Mutating a nanobody against HspQ

The target is the bacterial heat shock protein HspQ.

Target sequence: MDETKTKFKIGQIIKHKLFDYTGVIFDIDPVYEGTEEWYEKMAQTKPPKDSPWCHVLVGDDDKTTYVAEKNIEEVLNPKPIKHPMVEYIFEEFDGKEYQLKFKAN

Starting nanobody, numbered sequentially along its chain: QVQLQESGGGLVQAGGSLRLSCAASGSTFFISLMGWYRQAPGKQRELVAAITSKGRPFYANSVKGRFTISRDNAANTVYLQMNSLKPEDTAVYYCNVVELLSERKSERYWGQGTQVTVSS

Co-folded model of the target and the binder:
Amino acid sequence: MDETKTKFKIGQIIKHKLFDYTGVIFDIDPVYEGTEEWYEKMAQTKPPKDSPWCHVLVGDDDKTTYVAEKNIEEVLNPKPIKHPMVEYIFEEFDGKEYQLKFKAN
Amino acid sequence: QVQLQESGGGLVQAGGSLRLSCAASGSTFFISLMGWYRQAPGKQRELVAAITSKGRPFYANSVKGRFTISRDNAANTVYLQMNSLKPEDTAVYYCNVVELLSERKSERYWGQGTQVTVSS
């Protein structure tokens, strides 16, 4: 996804504003793409559906999250993300961000 | 609670093909990642391929160009087309899905595994 309206990009390390975790973005939806039921029950902060939502590999975890762009922020001095999927999805950490290992043909 | 039903494993000669499938059922609201891991005897379980809900695939280097992962979101089913199989691909293959439970929580589910044996 390469929409010019997104504030963040795939491979960027981010921090959740409310739940105090960091992670790396591995996919971005330009608008909310989940179900209405999930949003009503599971999107605890009720952030906007008409702006980007990010799929995130959570640091020090083996799971993922789905978070609104409005609920995340840049990490100023990022460190490598410890997650078992990172080595399969991304090239080595370059000191600030990750690059995807595989390119679409 | 998500249940996974795998199929498609078996015995095949080197150079041959197999297609694995895995259907997720139960109370699944939102599946983030679907994929396949494998474990050969004496080795750690490793990712083979994964695919996002938008269809973006990821592959281990050892299978890139030979395996193709795909996903049918309406059926909550993931497929692995395995071509040009080598004896080194012999392993138990495990289906895996990640269900999003909230903005900060998800759950990972594993299939029971299916044996793939590639004879030389």

Every structure and every effect on binding described here is a computed prediction, not a measurement.

Step 1. Does S32F+F58I favour binding or disfavour it? Binder S32, in CDR1, hydrogen-bonds to target T64, while F58, in CDR2, rests against target I89.

Result: Strongly disfavours it, the prediction says, so the starting design remains the running best. F32 lies against target H55, T64, T65 and Y66, and I58 against target F26, I89 and F102. Extra contact may not repay the lost serine hydrogen bond, though either mutation could be responsible.

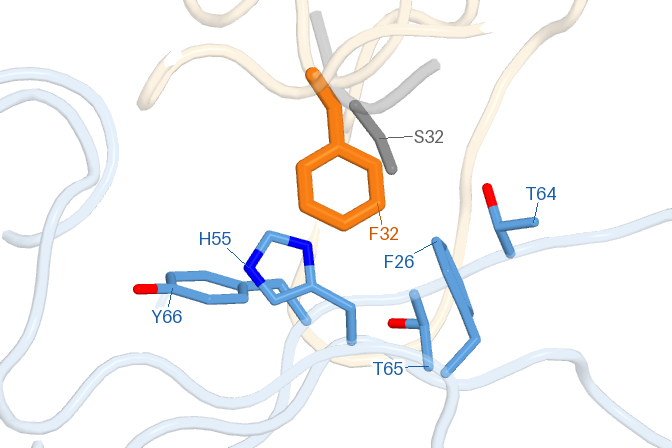
S32F near target H55, T64 and Y66, with the old side chain gray, the new one orange and target residues blue. Each close-up shows one of several predicted models, with close polar atoms joined by dashes; a bond that most other predictions lack is treated as absent in the text.

Step 2. How does F30V+E103Y compare with the running best? Binder F30, in CDR1, touches target G34, W38 and Y66. E103, in CDR3, hydrogen-bonds with target Y21, M42, Q44, T45 and N71.

Result: Its predicted affinity falls far short, and the pair is dropped. The nanobody cannot be placed reliably on the target. Disruption of the glutamate's polar network is plausible, but this step cannot separate the mutations.

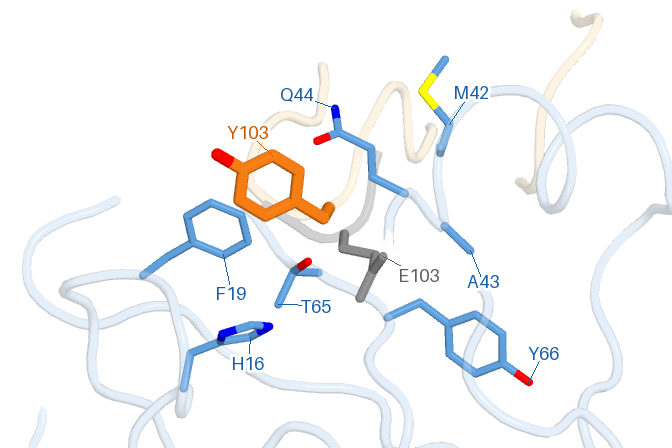
E103Y with target H16, F19, M42 and Q44.

Step 3. Does R104Y damage binding? This CDR3 arginine lies against target F19 and Y21.

Result: It doesn't; predicted binding is stable, and the running best is unchanged. Tyrosine meets the same aromatic rings, suggesting that this contact does not need a positive charge.

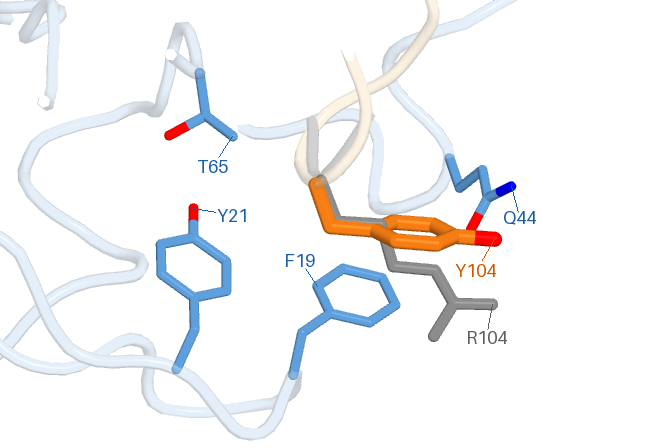
R104Y beside target F19 and Y21.

Step 4. Binder R108, in CDR3, hydrogen-bonds to the backbone of target D62. Does R108E favour binding or disfavour it?

Result: Neither, it seems from the prediction, and R108 stays. Glutamate only grazes target D62. Losing the bond and reversing the charge make little difference, so this contact is probably peripheral.

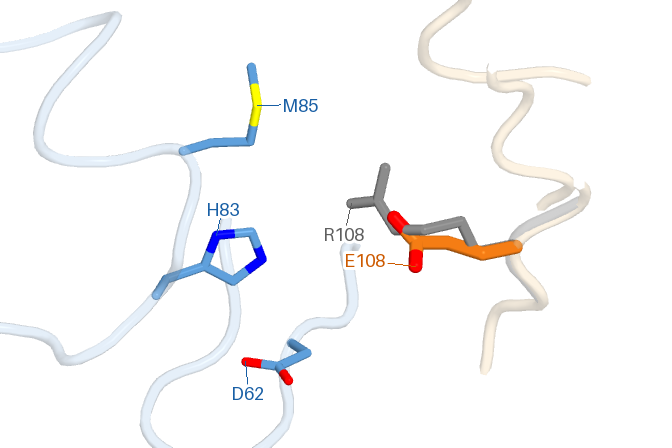
R108E with target D62, H83 and M85.

Step 5. Binder S106, in CDR3, hydrogen-bonds to the backbone of target T64. How does S106V compare with the running best?

Result: It falls far short in computed affinity and is discarded. Valine touches target K63 instead, and binder E103 loses its backbone bond to target Y21. Replacing a small hydroxyl-bearing side chain with a branched nonpolar one probably removes an anchor for the loop.

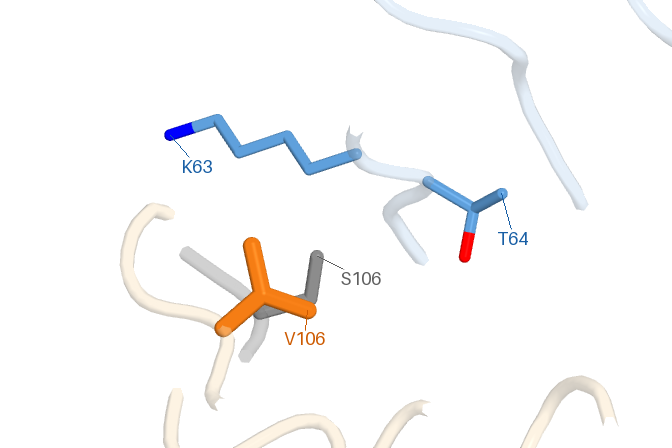
S106V beside target K63 and T64.

Step 6. Does F30M damage binding? The CDR1 phenylalanine sits against target G34, W38 and Y66.

Result: It doesn't; modelled binding holds steady, and the mutation is not adopted. Methionine reaches the same residues, so a flexible hydrophobic chain appears able to stand in for the ring.

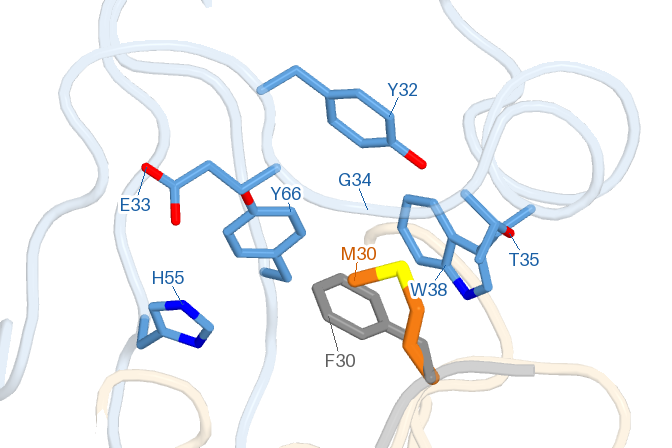
F30M among target G34, W38 and Y66.

Step 7. Binder Y59, in CDR2, makes only glancing contact with target Y88. Does Y59W favour binding or disfavour it?

Result: Neither, by the prediction, so Y59 stays. The larger ring reaches target F102, but this added nonpolar contact seems to bring little net benefit.

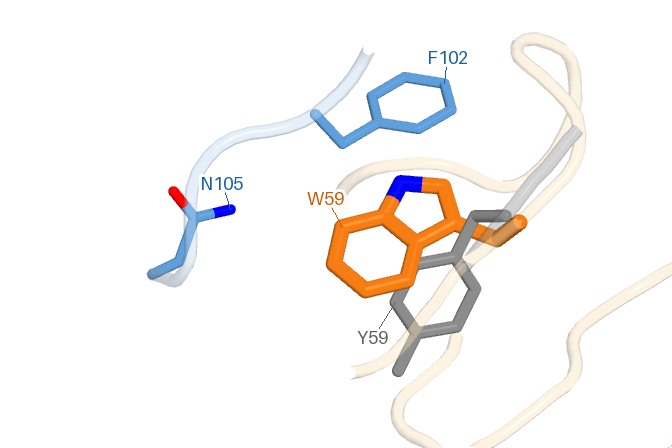
Y59W near target F102 and N105.

Step 8. How does L100P compare with the running best? Binder L100, in CDR3, nestles against target W38, T65 and Y66, and its backbone hydrogen-bonds to that tryptophan.

Result: It outperforms the reference in predicted affinity and becomes the running best. Proline keeps the backbone bond and the contacts with target T65 and Y66. Binder I31 now meets target W38 and Y66, while binder F30 leaves the latter. Proline restricts the backbone, which may steady CDR3 while leaving room for CDR1 to settle differently.

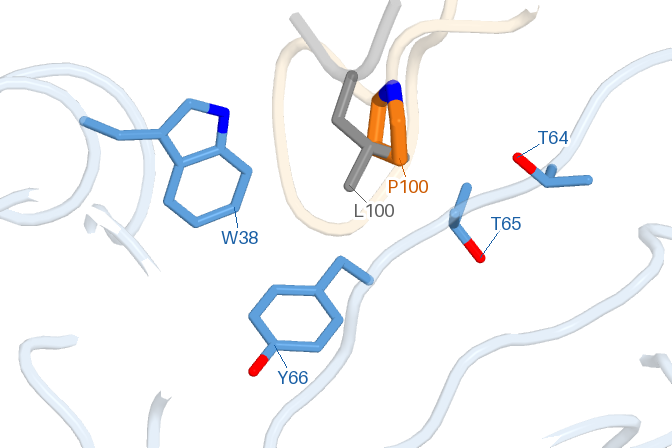
L100P with target W38, T65 and Y66.

Step 9. Does K54R damage binding? In the running best, this CDR2 lysine forms salt bridges with target D29 and E33.

Result: It doesn't; predicted binding improves, and K54R is carried forward with L100P. Arginine keeps the bridge to target D29 and gives up the one to E33, but lies against target D27 and hydrogen-bonds to the backbone of I28. Its broad guanidinium group probably suits this acidic strand by engaging a carboxylate and the backbone together.

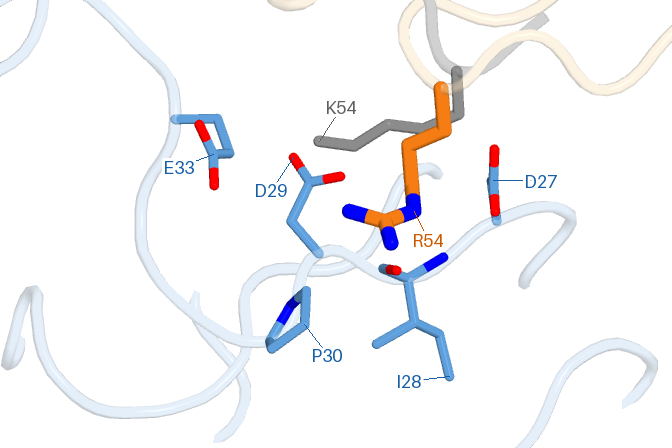
K54R alongside target D27, I28, D29 and E33.

Step 10. Binder R104 now touches target F19 and bonds through its backbone to target K63. Does R104Y favour binding or disfavour it in this setting?

Result: Neither, the prediction suggests, and R104 stays. Tyrosine keeps only the contact with target F19, which again appears indifferent to charge.

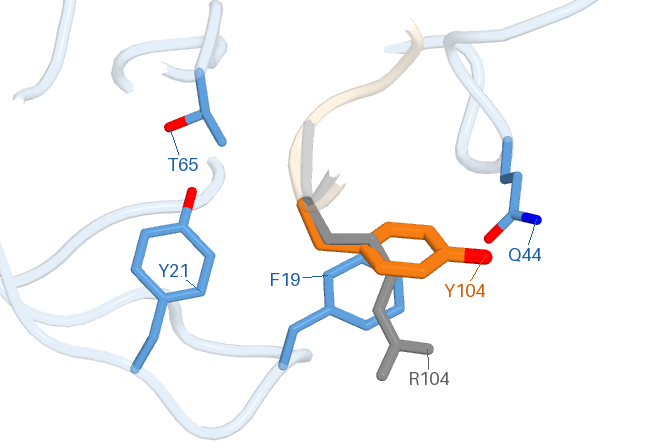
R104Y with target F19, Y21 and T65.

Step 11. How does S106R compare with the running best? The CDR3 serine still hydrogen-bonds to the backbone of target T64.

Result: Its expected affinity falls far short, and S106 is retained. No dependable binding arrangement emerges, so new contacts cannot be read. Since valine also fares badly, the site probably needs a side chain that is both small and able to hydrogen-bond.

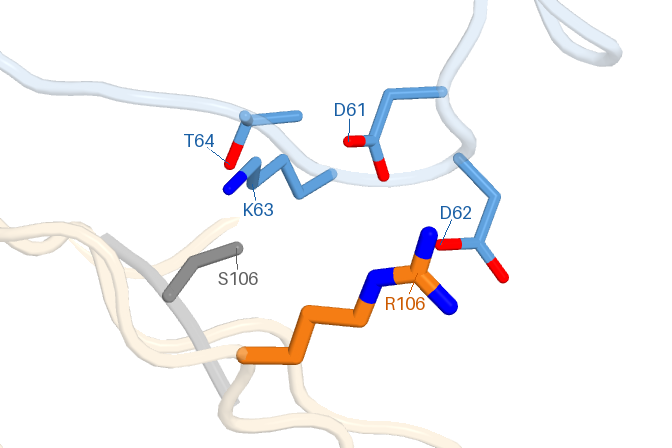
S106R, laid onto the earlier design's pose, near target D62, K63 and T64.

Step 12. Does F30G+K105D damage binding? Binder F30 by now only brushes target E33, and K105, in CDR3, has scant contact with target T64 and T65.

Result: It doesn't; computed binding improves, and both mutations join the running best. D105 forms a salt bridge with target K63, G30 remains marginal, and binder I31 gains contact with target E33. Placing a negative charge near the target lysine is an appealing explanation, but glycine may also help CDR1 adjust, and neither mutation is tested alone.

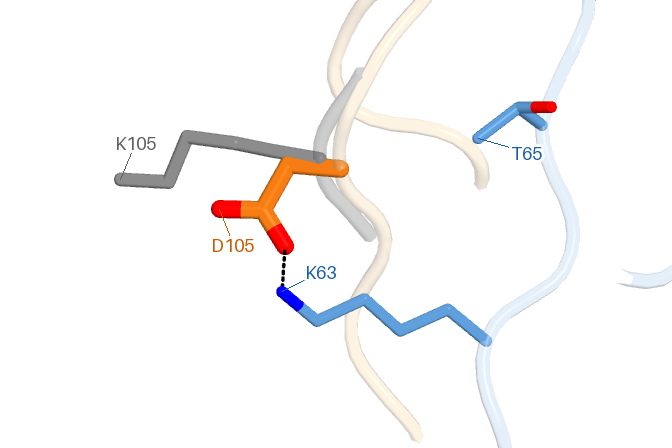
K105D beside target K63 and T65.

Step 13. Binder E103 now sits among target H16, M42, W53, V67 and N71, hydrogen-bonding to H16, N71 and the backbone of A68. Does E103L favour binding or disfavour it?

Result: Disfavours it in the prediction, so E103 stays. Leucine preserves a bond from its own backbone to target Y21 and touches target F19, but loses the other contacts. The pocket seems to need hydrogen-bond acceptors, which leucine's side chain lacks.

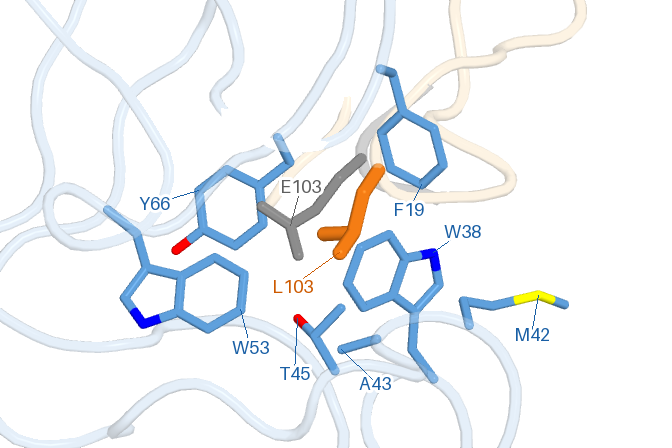
E103L with target F19, M42 and W53.

Step 14. How does P100Q+R104V compare with the running best? Binder P100 bonds through its backbone to target W38 and touches target T65 and Y66, while binder R104 leans on target F19.

Result: It falls far short in predicted affinity and is set aside. Q100 keeps proline's contacts and adds a hydrogen bond to target T64, and V104 touches target F19 and Y21. However, binder I31 loses target E33 and W38. Removing proline may undo the fit between the loops, although valine's share is unknown.

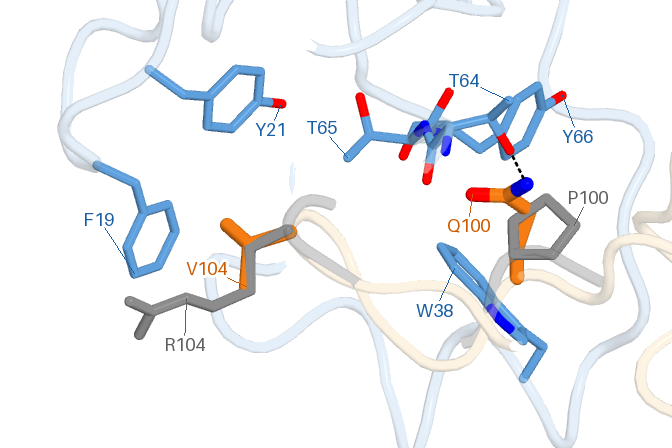
P100Q+R104V with target F19, Y21, W38, T64 and Y66.

Step 15. Does R104S damage binding? The binder arginine's partner here is target F19.

Result: It doesn't; modelled binding is stable, and the running best stands. Even serine touches target F19, suggesting that this position needs neither bulk nor charge.

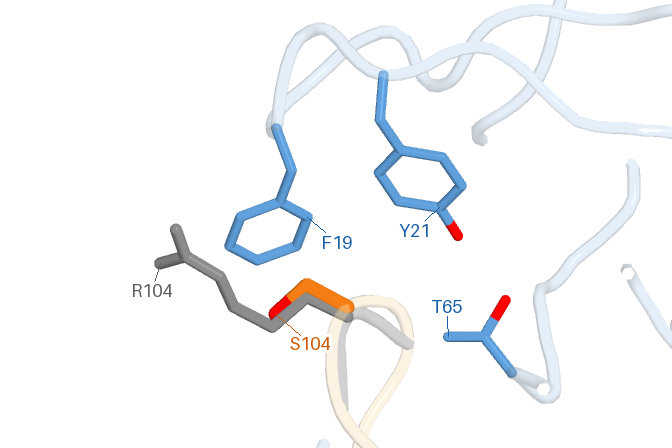
R104S near target F19 and Y21.

Step 16. Binder T52, in CDR2, rests against target F26 and D27 and hydrogen-bonds to the latter. Does T52N favour binding or disfavour it?

Result: Disfavours it, as computed, and T52 is kept. Asparagine still bonds to target D27 but loses F26, and binder R54 loses its bond to the backbone of target I28. Threonine probably fits because it offers a methyl group to the ring as well as a hydroxyl to the acid.

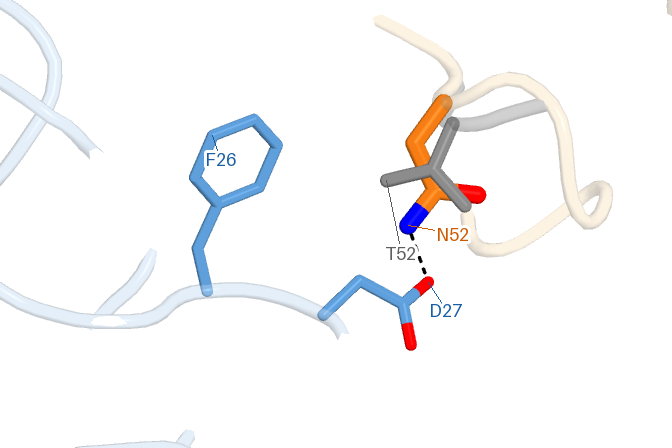
T52N beside target F26 and D27.

Step 17. How does I31M+E103Y compare with the running best? Binder I31, in CDR1, touches target E33, W38 and Y66, while binder E103 holds its hydrogen bonds to target H16, Y21, A68 and N71.

Result: Its predicted affinity falls far short, and neither mutation is kept. M31 touches target G34, W38 and Y66. Y103 meets target F19 and bonds through its backbone to target Y21 and T65, but the glutamate's side-chain bonds are gone. That loss is a likely cause, in line with E103L, though I31M may contribute.

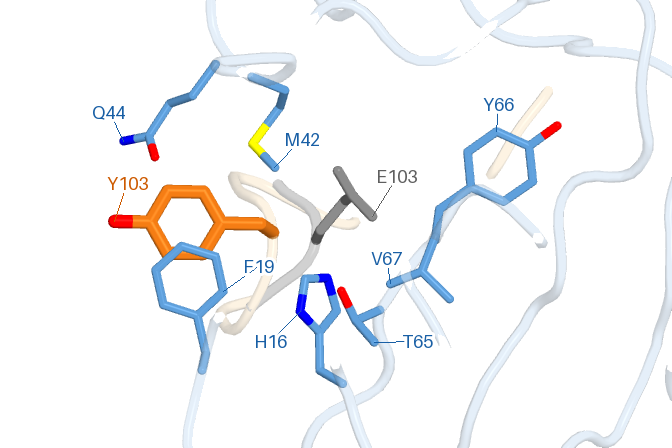
E103Y with target H16, F19, T65 and V67.

The best design overall carries F30G+K54R+L100P+K105D. It is predicted to bind far better than the starting nanobody, with a confidently modelled interface.

Final sequence: QVQLQESGGGLVQAGGSLRLSCAASGSTFGISLMGWYRQAPGKQRELVAAITSRGRPFYANSVKGRFTISRDNAANTVYLQMNSLKPEDTAVYYCNVVEPLSERDSERYWGQGTQVTVSS

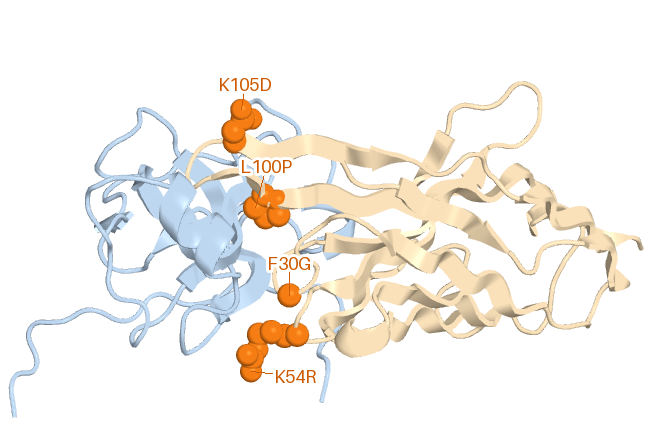
The whole final complex, with the target pale blue, the binder pale orange and side chains that differ from the start as orange spheres.

What does HspQ want from a binder? In CDR3, the predictions favour proline at 100 against target T65 and Y66, glutamate at 103 bonding to target H16 and N71, and a small serine at 106 bonding to the backbone of target T64. In CDR2, they favour threonine at 52 and arginine at 54 along the target strand from F26 to D29. Aspartate at 105, facing target K63, is favoured together with glycine at 30, in a design where binder I31 covers target W38 and Y66.

Binder positions 59, 104 and 108 tolerate the single mutations tried, without predicted gain. The predictions argue against leucine or tyrosine at 103, valine or arginine at 106, asparagine at 52, and the pairs S32F+F58I and P100Q+R104V. Overall, they favour preserving closely fitted polar anchors and complementing the target's charges over simply adding bulk.